The binder, an antibody Fv, covered a patch of short helices and connecting loops on a transcription accessory protein from Enterobacteriaceae. This surface mixed nonpolar side chains with charged ones and exposed backbone. All structures and binding outcomes here were estimated by computation, and none was measured.

The target, possibly a single domain of the protein: MAQNIVAWRDENGQFQNRQQLLKVSRLGPKAFEQCAGFLRINHGDNPLDASTVHPEAYPVVERILAATQQALKDLMGNSSALRHLKAVDFTDEKFGVPTVTDIIKELEKTGPRSASGV

The starting design: VH: QVQLLQSGAELVRPGSSVKISCKASGYTFTNYSMHWVKQRPGQGLEWIGQIQPVSGGTHYNGNFRDKATLTADKSSSTAYMHLSSLTSEDSAVYFCARRNLKIGAFQYWGQGTLVTVSA VL: DIQMTQSPASLSVSVGETVTITCRASENIDDDLIWYQQKQGKSPQLLVYAASNLADGVPSRFSGSGSGTQYSLKINSLQSEDFGSYYCQHGYGYDDTFGAGTKLEIK

Predicted structure:
């Protein structure tokens, strides 16, 4: 797995988003789900890729953005917009209150963070 | 401006059921949960549960899990509460309410629907 | 689960008096405490959120205070329009829970 990621980067350059992991040779959808949340991409196409939020949970973030009427960059690190959100308002069949609570906390604490891309 | 308009008063017999509505306007209905609150005559407020119109997902106060069923119609921006097997203990005013997410509080309330269960 | 103990259950007071209503949580709710006013026959109306922040349009004679497990709503120089019922609420965790309420009657 790691060697395939390195080979892709050597051929194609830095990852621009987490979805590009699906283009890595022999990295299937199951392996993508297992590793995408640990891959951090700073300054890529999607600011969430710099966070600990797993791509499976991006739909939860989208509902929060729609409800708060905020752009993602304006919401991330914005304690006044986030601190009063109730996780129960953003659950779904896949993600319950504990997970949504963690997502809201991650959005609140996530700002510009220097982290190496893959 | 956010408005929640509830259906009119209901006079029903014990053992029957009732469905009351809450029509939302002034906001994107699917972006917010709708909450329901019970108030018996001369008594306090009791949270019943909530529905997320985007998914149909619900959470209930355990005291209401066998009493109330929450649904929503996205096309009409209307939330519904169905109350079953009515008894005199179900006689109350029922409110729908929506949270203002920026302050974490129920800022927006319907006018209430009086349900009277009478033999 | 977090229990809310609201006191007193009722008060009979005169216009111009100062009133304090208290709400105690069984555990720390980190200032996630809300106050509502309800006039007879009407829907509840928001007064205070996050323990001490006045909602828009609420007169400055109302104030919220407290932290941890102990919270208060104070009404300075009570007006005739302030009679009704008052409820605290927390939204901490999974459920929304209201206090039992305080009925404020004007003498």
């Amino acid at each position: 797995m790691a060697q395939n990621i390195v080979a892709w980067r050597d051929e194609n350059g830095q990852f621009q988003n987490r979805q590009q992991l699906l283009k890595v040779s022999r990295l299937g959808p199951k392996a993508f789900e297992q590793c995408a949340g640990f891959l951090r991409i700073n300054h890529g196409d999607n600011p969430l890729d710099a966070s600990t939020v797993h791509p499976e949970a991006y739909p939860v973030v989208e509902r929060i953005l729609a409800a708060t009427q905020q752009a993602l960059k304006d919401l991330m690190g914005n304690s006044s917009a986030l601190r009063h959100l109730k996780a129960v308002d953003f659950t779904d069949e896949k993600f319950g209150v504990p997970t949504v609570t963690d997502i809201i906390k991650e959005l609140e604490k996530t700002g510009p963070r220097s982290a190496s891309g893959v | 401006q956010v408005q929640l308009l509830q259906s009119g008063a209901e006079l029903v017999r014990p053992g029957s059921s009732v469905k009351i509505s809450c029509k939302a306007s002034g906001y994107t209905f699917t972006n917010y949960s709708m909450h329901w609150v019970k108030q018996r005559p001369g008594q306090g407020l009791e949270w019943i549960g909530q529905i997320q119109p985007v998914s149909g997902g619900t959470h209930y106060n355990g005291n209401f899990r066998d009493k109330a069923t929450l649904t929503a119609d996205k096309s009409s921006s209307t939330a519904y509460m169905h109350l079953s097997s009515l008894t005199s203990e179900d006689s109350a005013v029922y409110f729908c309410a929506r949270r203002n997410l920026k302050i974490g509080a129920f800022q927006y309330w319907g006018q209430g629907t009086l349900v009277t269960v009478s033999a | 689960d977090i229990q809310m103990t609201q006191s007193p259950a009722s008060l009979s007071v005169s216009v111009g008096e100062t009133v304090t209503i208290t709400c105690r949580a069984s555990e720390n709710i980190d200032d996630d405490l809300i106050w509502y006013q309800q006039k007879q026959g009407k829907s509840p109306q928001l007064l205070v959120y996050a323990a001490s922040n006045l909602a828009d349009g609420v007169p400055s004679r109302f104030s919220g205070s407290g932290s941890g497990t102990q919270y208060s709503l104070k009404i300075n120089s009570l007006q005739s329009e302030d009679f009704g019922s008052y409820y605290c609420q927390h939204g901490y965790g999974y459920d929304d829970t209201f206090g039992a309420g305080t009925k404020l009657e004007i003498k």

Heavy-chain residues carry the prefix H:, light-chain residues L:, and target residues none. Numbering runs sequentially along each chain and follows no antibody scheme.

At the start, the target's D89 formed a salt bridge with H:R99 and a hydrogen bond with H:H35, while K86 paired with L:D32. H:Q52 hydrogen-bonded to T91 and to the backbone of V88 and T91, and H:L101 lay against A67, L85 and F90. CDR-H1 bonded to the backbone of A66 and A67, and L:Y94 rested on V97. Each trial was built on the best design so far, the current lead, and compared with it.

Trial 1 made L:G91P, and there was reason to expect much weaker binding. The glycine, in CDR-L3, had only grazed K86, and the variant could not be placed on the target with confidence. Proline restricts the backbone and may have distorted the loop. The starting design remained the current lead.

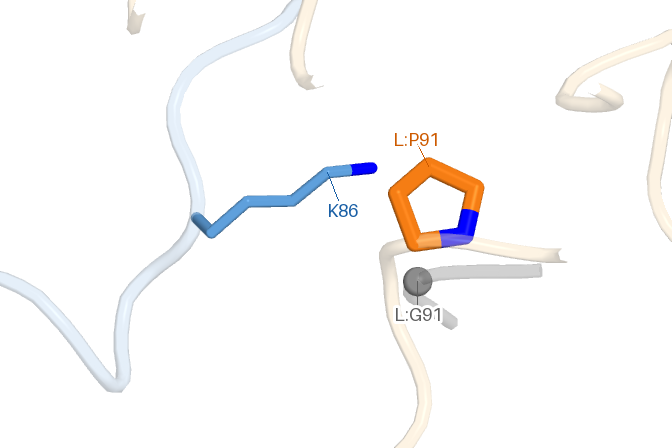
L:G91P laid onto the earlier pose near K86, with the old side chain gray, the new one orange and target residues blue. Each close-up shows one of several predicted models, with close polar atoms joined by dashes; only those that persist from model to model count as bonds in the text.

In trial 2, H:S55N with H:I103T left the predicted hold on the target tighter. In CDR-H2, serine had made no steady contact, whereas the longer asparagine just reached R63, T91 and D92. In CDR-H3, threonine brushed H84 as isoleucine had. Elsewhere, L:Y49 settled against H84 and H:S33 lost its bond to the D89 backbone. Neither replacement could be credited alone, and both entered the current lead.

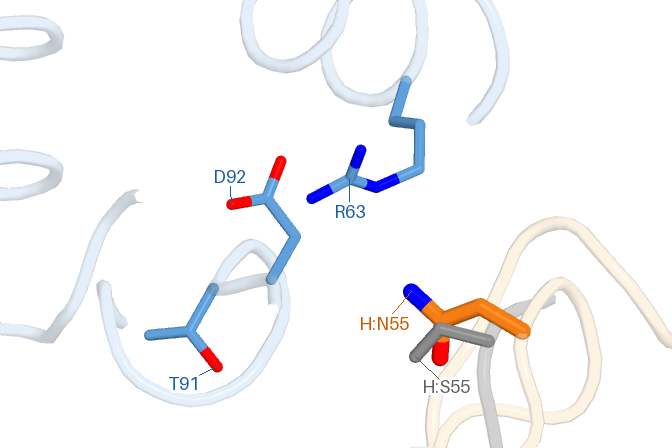
H:S55N with R63, T91 and D92.

Taken on its own, H:Q52D in trial 3 appeared to disfavor modelled binding strongly. The CDR-H2 glutamine had bonded to V88 and T91 while lying against D89; with aspartate, no reliable pose emerged. Aspartate is shorter, lacks the amide's hydrogen-bond donor, and probably brought an unwelcome negative charge toward D89. It was dropped.

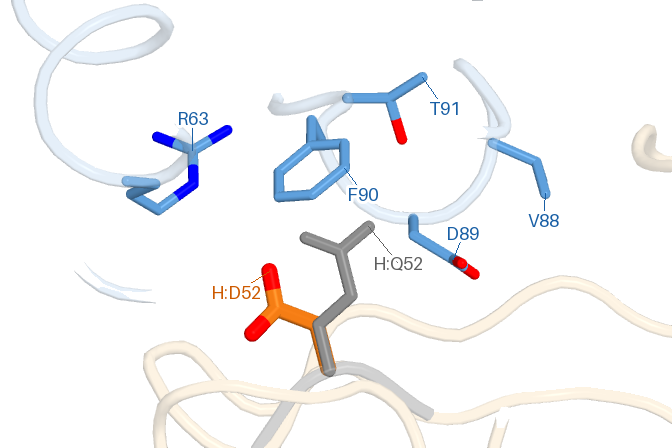
H:Q52D laid onto the earlier pose, with V88, D89 and T91.

Trial 4 combined H:L101K with L:D32N, and binding was expected to be far weaker. No dependable complex was found. Lysine put a charge where the CDR-H3 leucine had met nonpolar A67, L85 and F90, and asparagine removed the CDR-L1 charge that had paired with K86. Either could have been responsible, and neither was kept.

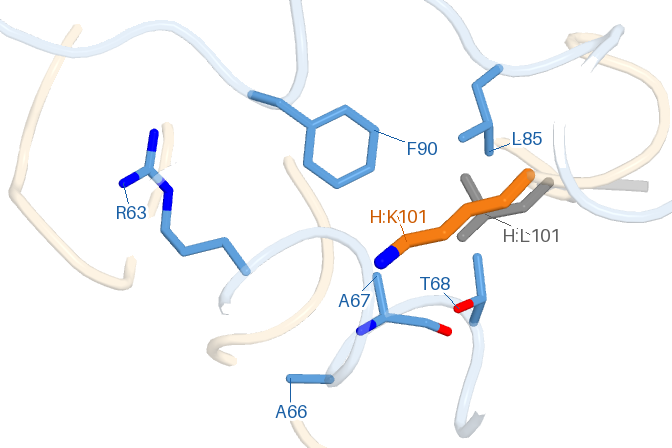
H:L101K laid onto the earlier pose, with A67, L85 and F90.

In trial 5, H:Q52T with H:K102Y left the computed hold far looser, and the pair was discarded. The binder's placement became uncertain. H:K102 in CDR-H3 had only skimmed H84, so a plausible cause was that threonine was too short for glutamine's bonds to V88 and T91, although the bulky tyrosine could not be ruled out.

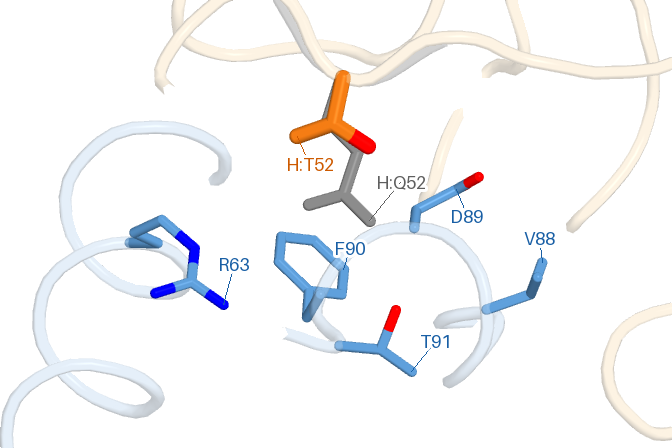
H:Q52T laid onto the earlier pose, with V88, D89 and T91.

By itself, L:G93H in trial 6 appeared roughly neutral for predicted binding. The CDR-L3 glycine had lightly touched V88 and V97, and histidine lightly touched only V97. The added ring seemed to find little to engage, and the current lead stood.

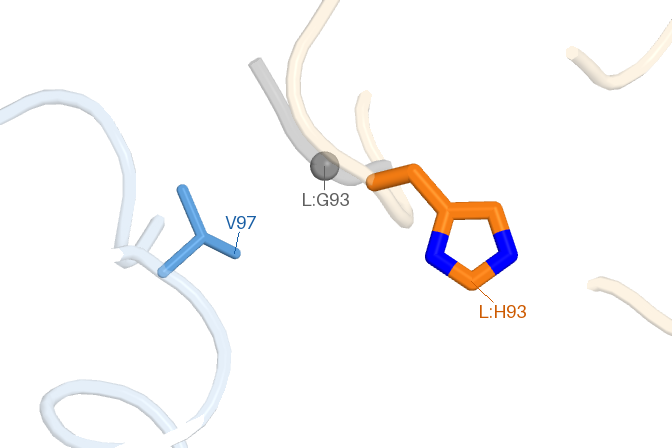
L:G93H beside V97.

Trial 7 paired H:H59S with H:L101H, and there was reason to expect neither stronger nor weaker binding. In CDR-H2, serine gave up histidine's bond to T91 and most of its contact with V88. H:H101 kept leucine's contacts with A67, L85 and F90 and added D89, suggesting that a ring could fit there. Gains and losses may have cancelled, and the pair was not adopted.

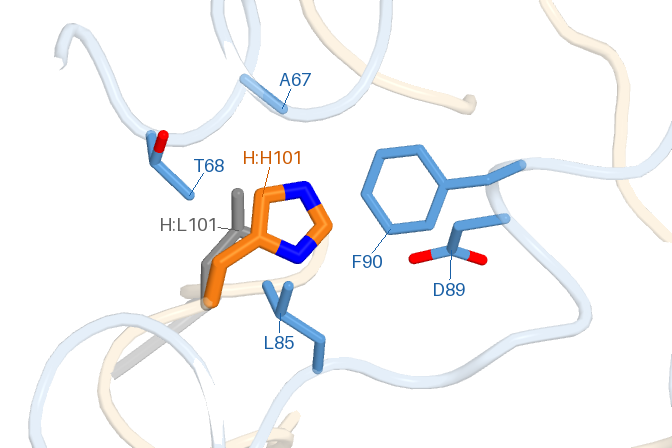
H:L101H with A67, L85, D89 and F90.

In trial 8, H:R99Y with H:L101F left the predicted hold much looser than the current lead's, with no trustworthy pose. Tyrosine could not reproduce the salt bridge from CDR-H3 to D89, which was a likely cost. Phenylalanine may also have crowded leucine's site at A67, L85 and F90. Both were set aside.

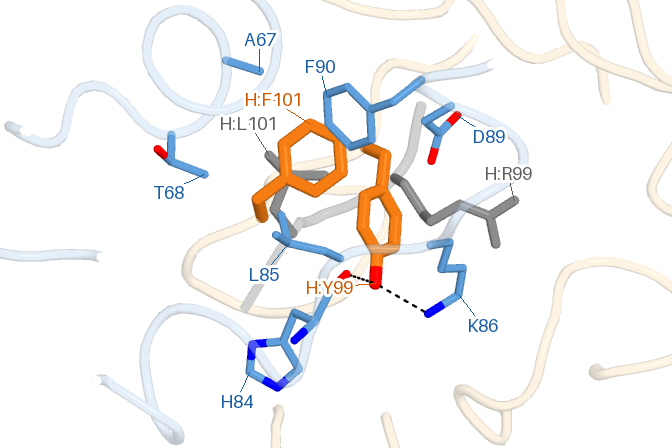
H:R99Y and H:L101F with A67, L85, K86, D89 and F90.

Taken alone, H:S33N in trial 9 appeared to disfavor computed binding heavily. The CDR-H1 serine had sat against D89 and hydrogen-bonded to it. Asparagine bonded to the V88 backbone instead, and the binder shifted: CDR-H1 lost its bonds to the backbone of A66 and A67, and H:R99 came close to the like charge of K86. The site probably lacked room for a larger side chain, and the replacement was rejected.

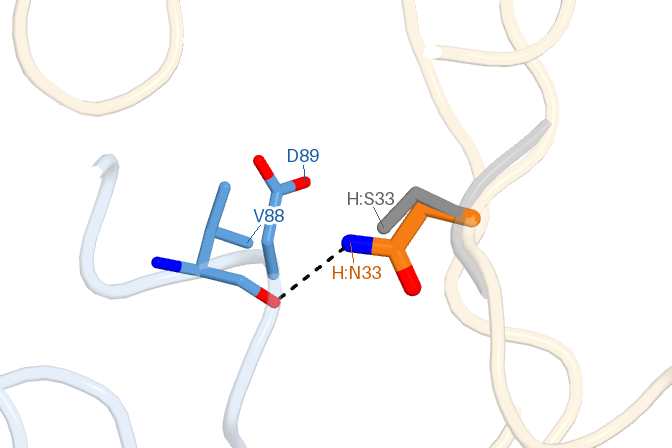
H:S33N with V88 and D89, the old binder laid onto the new pose.

Trial 10 made L:Y94H, and binding was expected to stay about the same. The CDR-L3 tyrosine had lain against V88 and V97 and bonded to the V97 backbone, whereas histidine scarcely reached V97. Those contacts perhaps mattered little, or were offset by a new one between H:Q52 and F90. Tyrosine stayed.

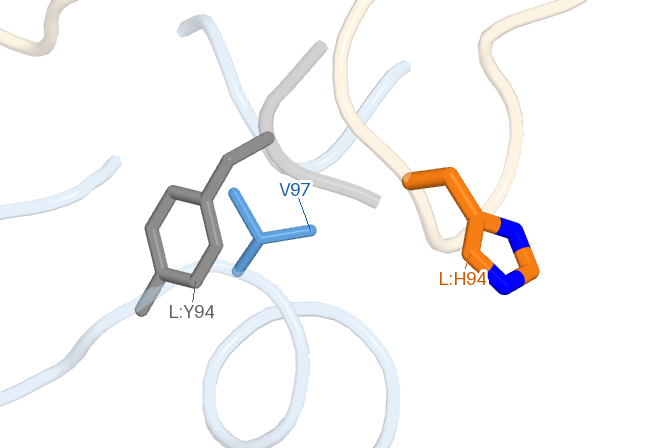
L:Y94H beside V97, the old binder laid onto the new pose.

In trial 11, H:Y32F with H:S33A left the modelled hold tighter. Each replacement removed a hydroxyl from CDR-H1, giving up hydrogen bonds to the A67 backbone and to D89, respectively, while preserving the packing on those residues. The contacts alone did not explain the gain. One possibility was that those bonds had not repaid the cost of taking the hydroxyls out of water. Both replacements joined the current lead, their separate effects unknown.

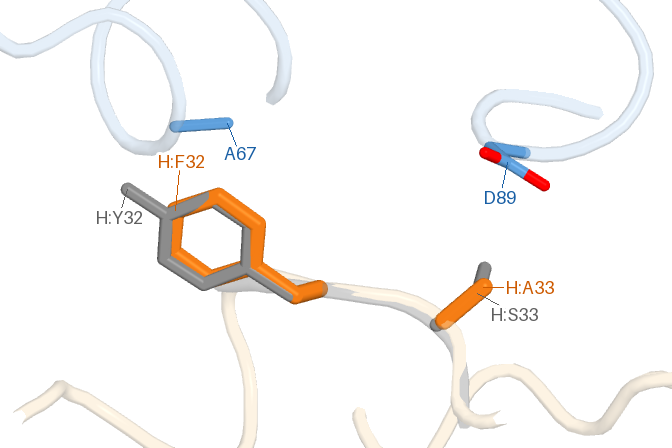
H:Y32F and H:S33A with A67 and D89.

On its own, H:G57V in trial 12 appeared to favor predicted binding. Glycine at this CDR-H2 position had had no lasting contact, but valine leaned on D92. Nearby, H:Q52 gained packing against T91 and H:N55 bonded to the T91 backbone. The branched side chain may have both filled a gap and steadied the loop. It was carried forward.

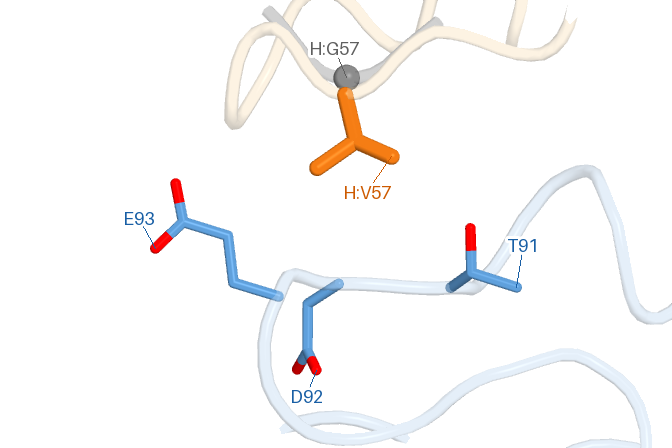
H:G57V with T91, D92 and E93.

Trial 13 joined H:G104F to L:Y94W, and there was reason to expect far weaker binding. The CDR-H3 glycine had sat just within reach of H84 and K86, and the tyrosine against V97. The variant had no convincing pose, possibly because one or both of the larger side chains did not fit. The current lead was unchanged.

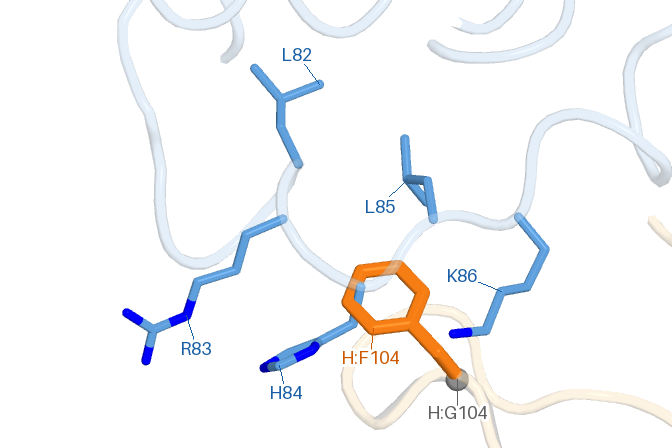
H:G104F laid onto the earlier pose, with H84, L85 and K86.

In trial 14, L:G91S left the computed hold about as it was. Serine turned glycine's glancing contact with K86 into packing and a hydrogen bond, and L:Y94 reached P98. K86 already had a partner in L:D32, so another may have added little. The position thus tolerated serine where it had not tolerated proline, but glycine was retained.

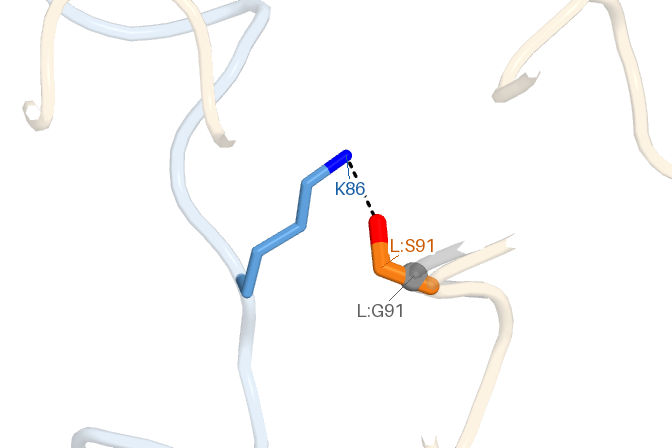
L:G91S beside K86.

Taken together, L:Y49T and L:G93R in trial 15 appeared neutral for modelled binding. Threonine lost the framework tyrosine's contact with H84, and arginine, replacing a glycine close to V88 and V97, approached the target's similarly charged K105. New contacts elsewhere, including H:Q50 against V88, may have compensated. Neither replacement was kept.

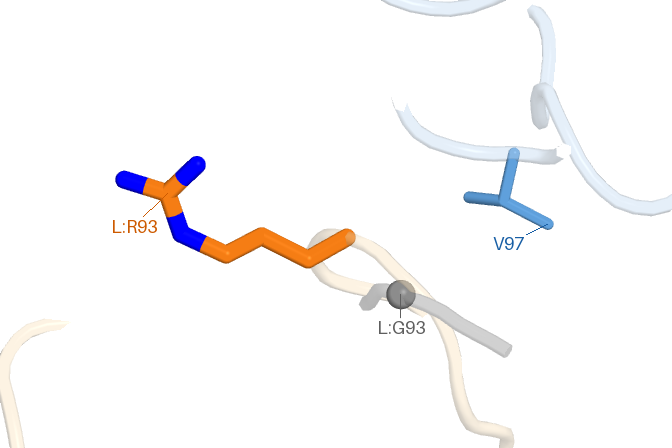
L:G93R near V97.

Trial 16 made H:N55E and H:H59Y, and binding was expected to be weaker. Tyrosine preserved histidine's contacts with V88 and T91, but glutamate lost asparagine's bond to the T91 backbone and lay near acidic D92 and E93. The bonds from H:H35 to D89 and from H:Q50 to the V88 backbone also disappeared. Charge repulsion was a plausible cause, though neither replacement was tested alone, and the current lead stood.

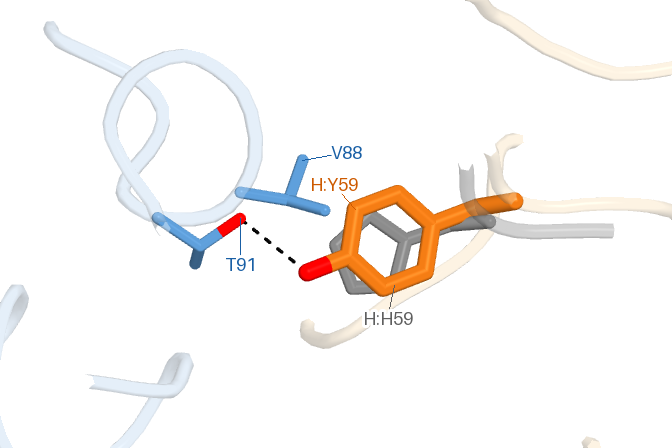
H:H59Y with V88 and T91.

The best design was the one from trial 12, carrying H:Y32F, H:S33A, H:S55N, H:G57V and H:I103T. It was predicted to bind far better than the start, and its interface was modelled with confidence.

Its sequence: VH: QVQLLQSGAELVRPGSSVKISCKASGYTFTNFAMHWVKQRPGQGLEWIGQIQPVNGVTHYNGNFRDKATLTADKSSSTAYMHLSSLTSEDSAVYFCARRNLKTGAFQYWGQGTLVTVSA VL: DIQMTQSPASLSVSVGETVTITCRASENIDDDLIWYQQKQGKSPQLLVYAASNLADGVPSRFSGSGSGTQYSLKINSLQSEDFGSYYCQHGYGYDDTFGAGTKLEIK

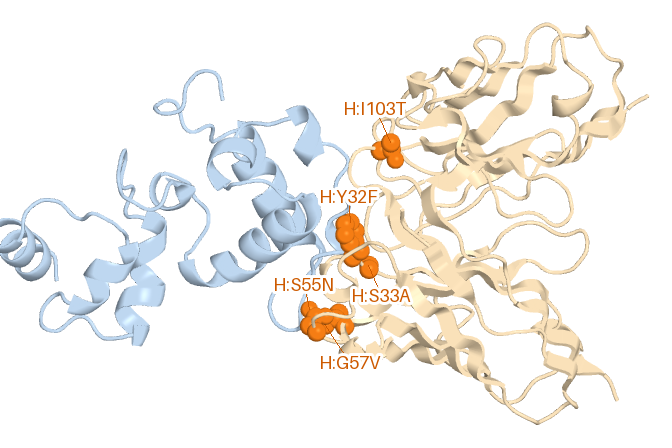
The whole final complex, with the target pale blue, the binder pale orange and side chains that differ from the start as orange spheres.

Overall, the predictions favored a binder centered on the target's stretch from K86 to D92. They favored keeping opposite charges on D89 and K86, supplied by H:R99 and L:D32, although each was only replaced as part of a pair. Around these, H:H35 and H:Q50 bonded to D89, and H:Q52 supplied the long, neutral amide that seemed necessary for reaching V88 and T91. The preferred packing came from an aromatic ring at H:F32, a very small side chain at H:A33, a compact nonpolar one at H:V57 and a medium-sized, uncharged one at H:L101, with a neutral polar H:N55 beside T91. Light-chain replacements brought no predicted gain. The predictions argued against shortening H:Q52, enlarging H:A33 to asparagine or putting proline at L:G91 and, less certainly, against added negative charge near D92 and E93, a charge at H:L101 or bulk at H:G104.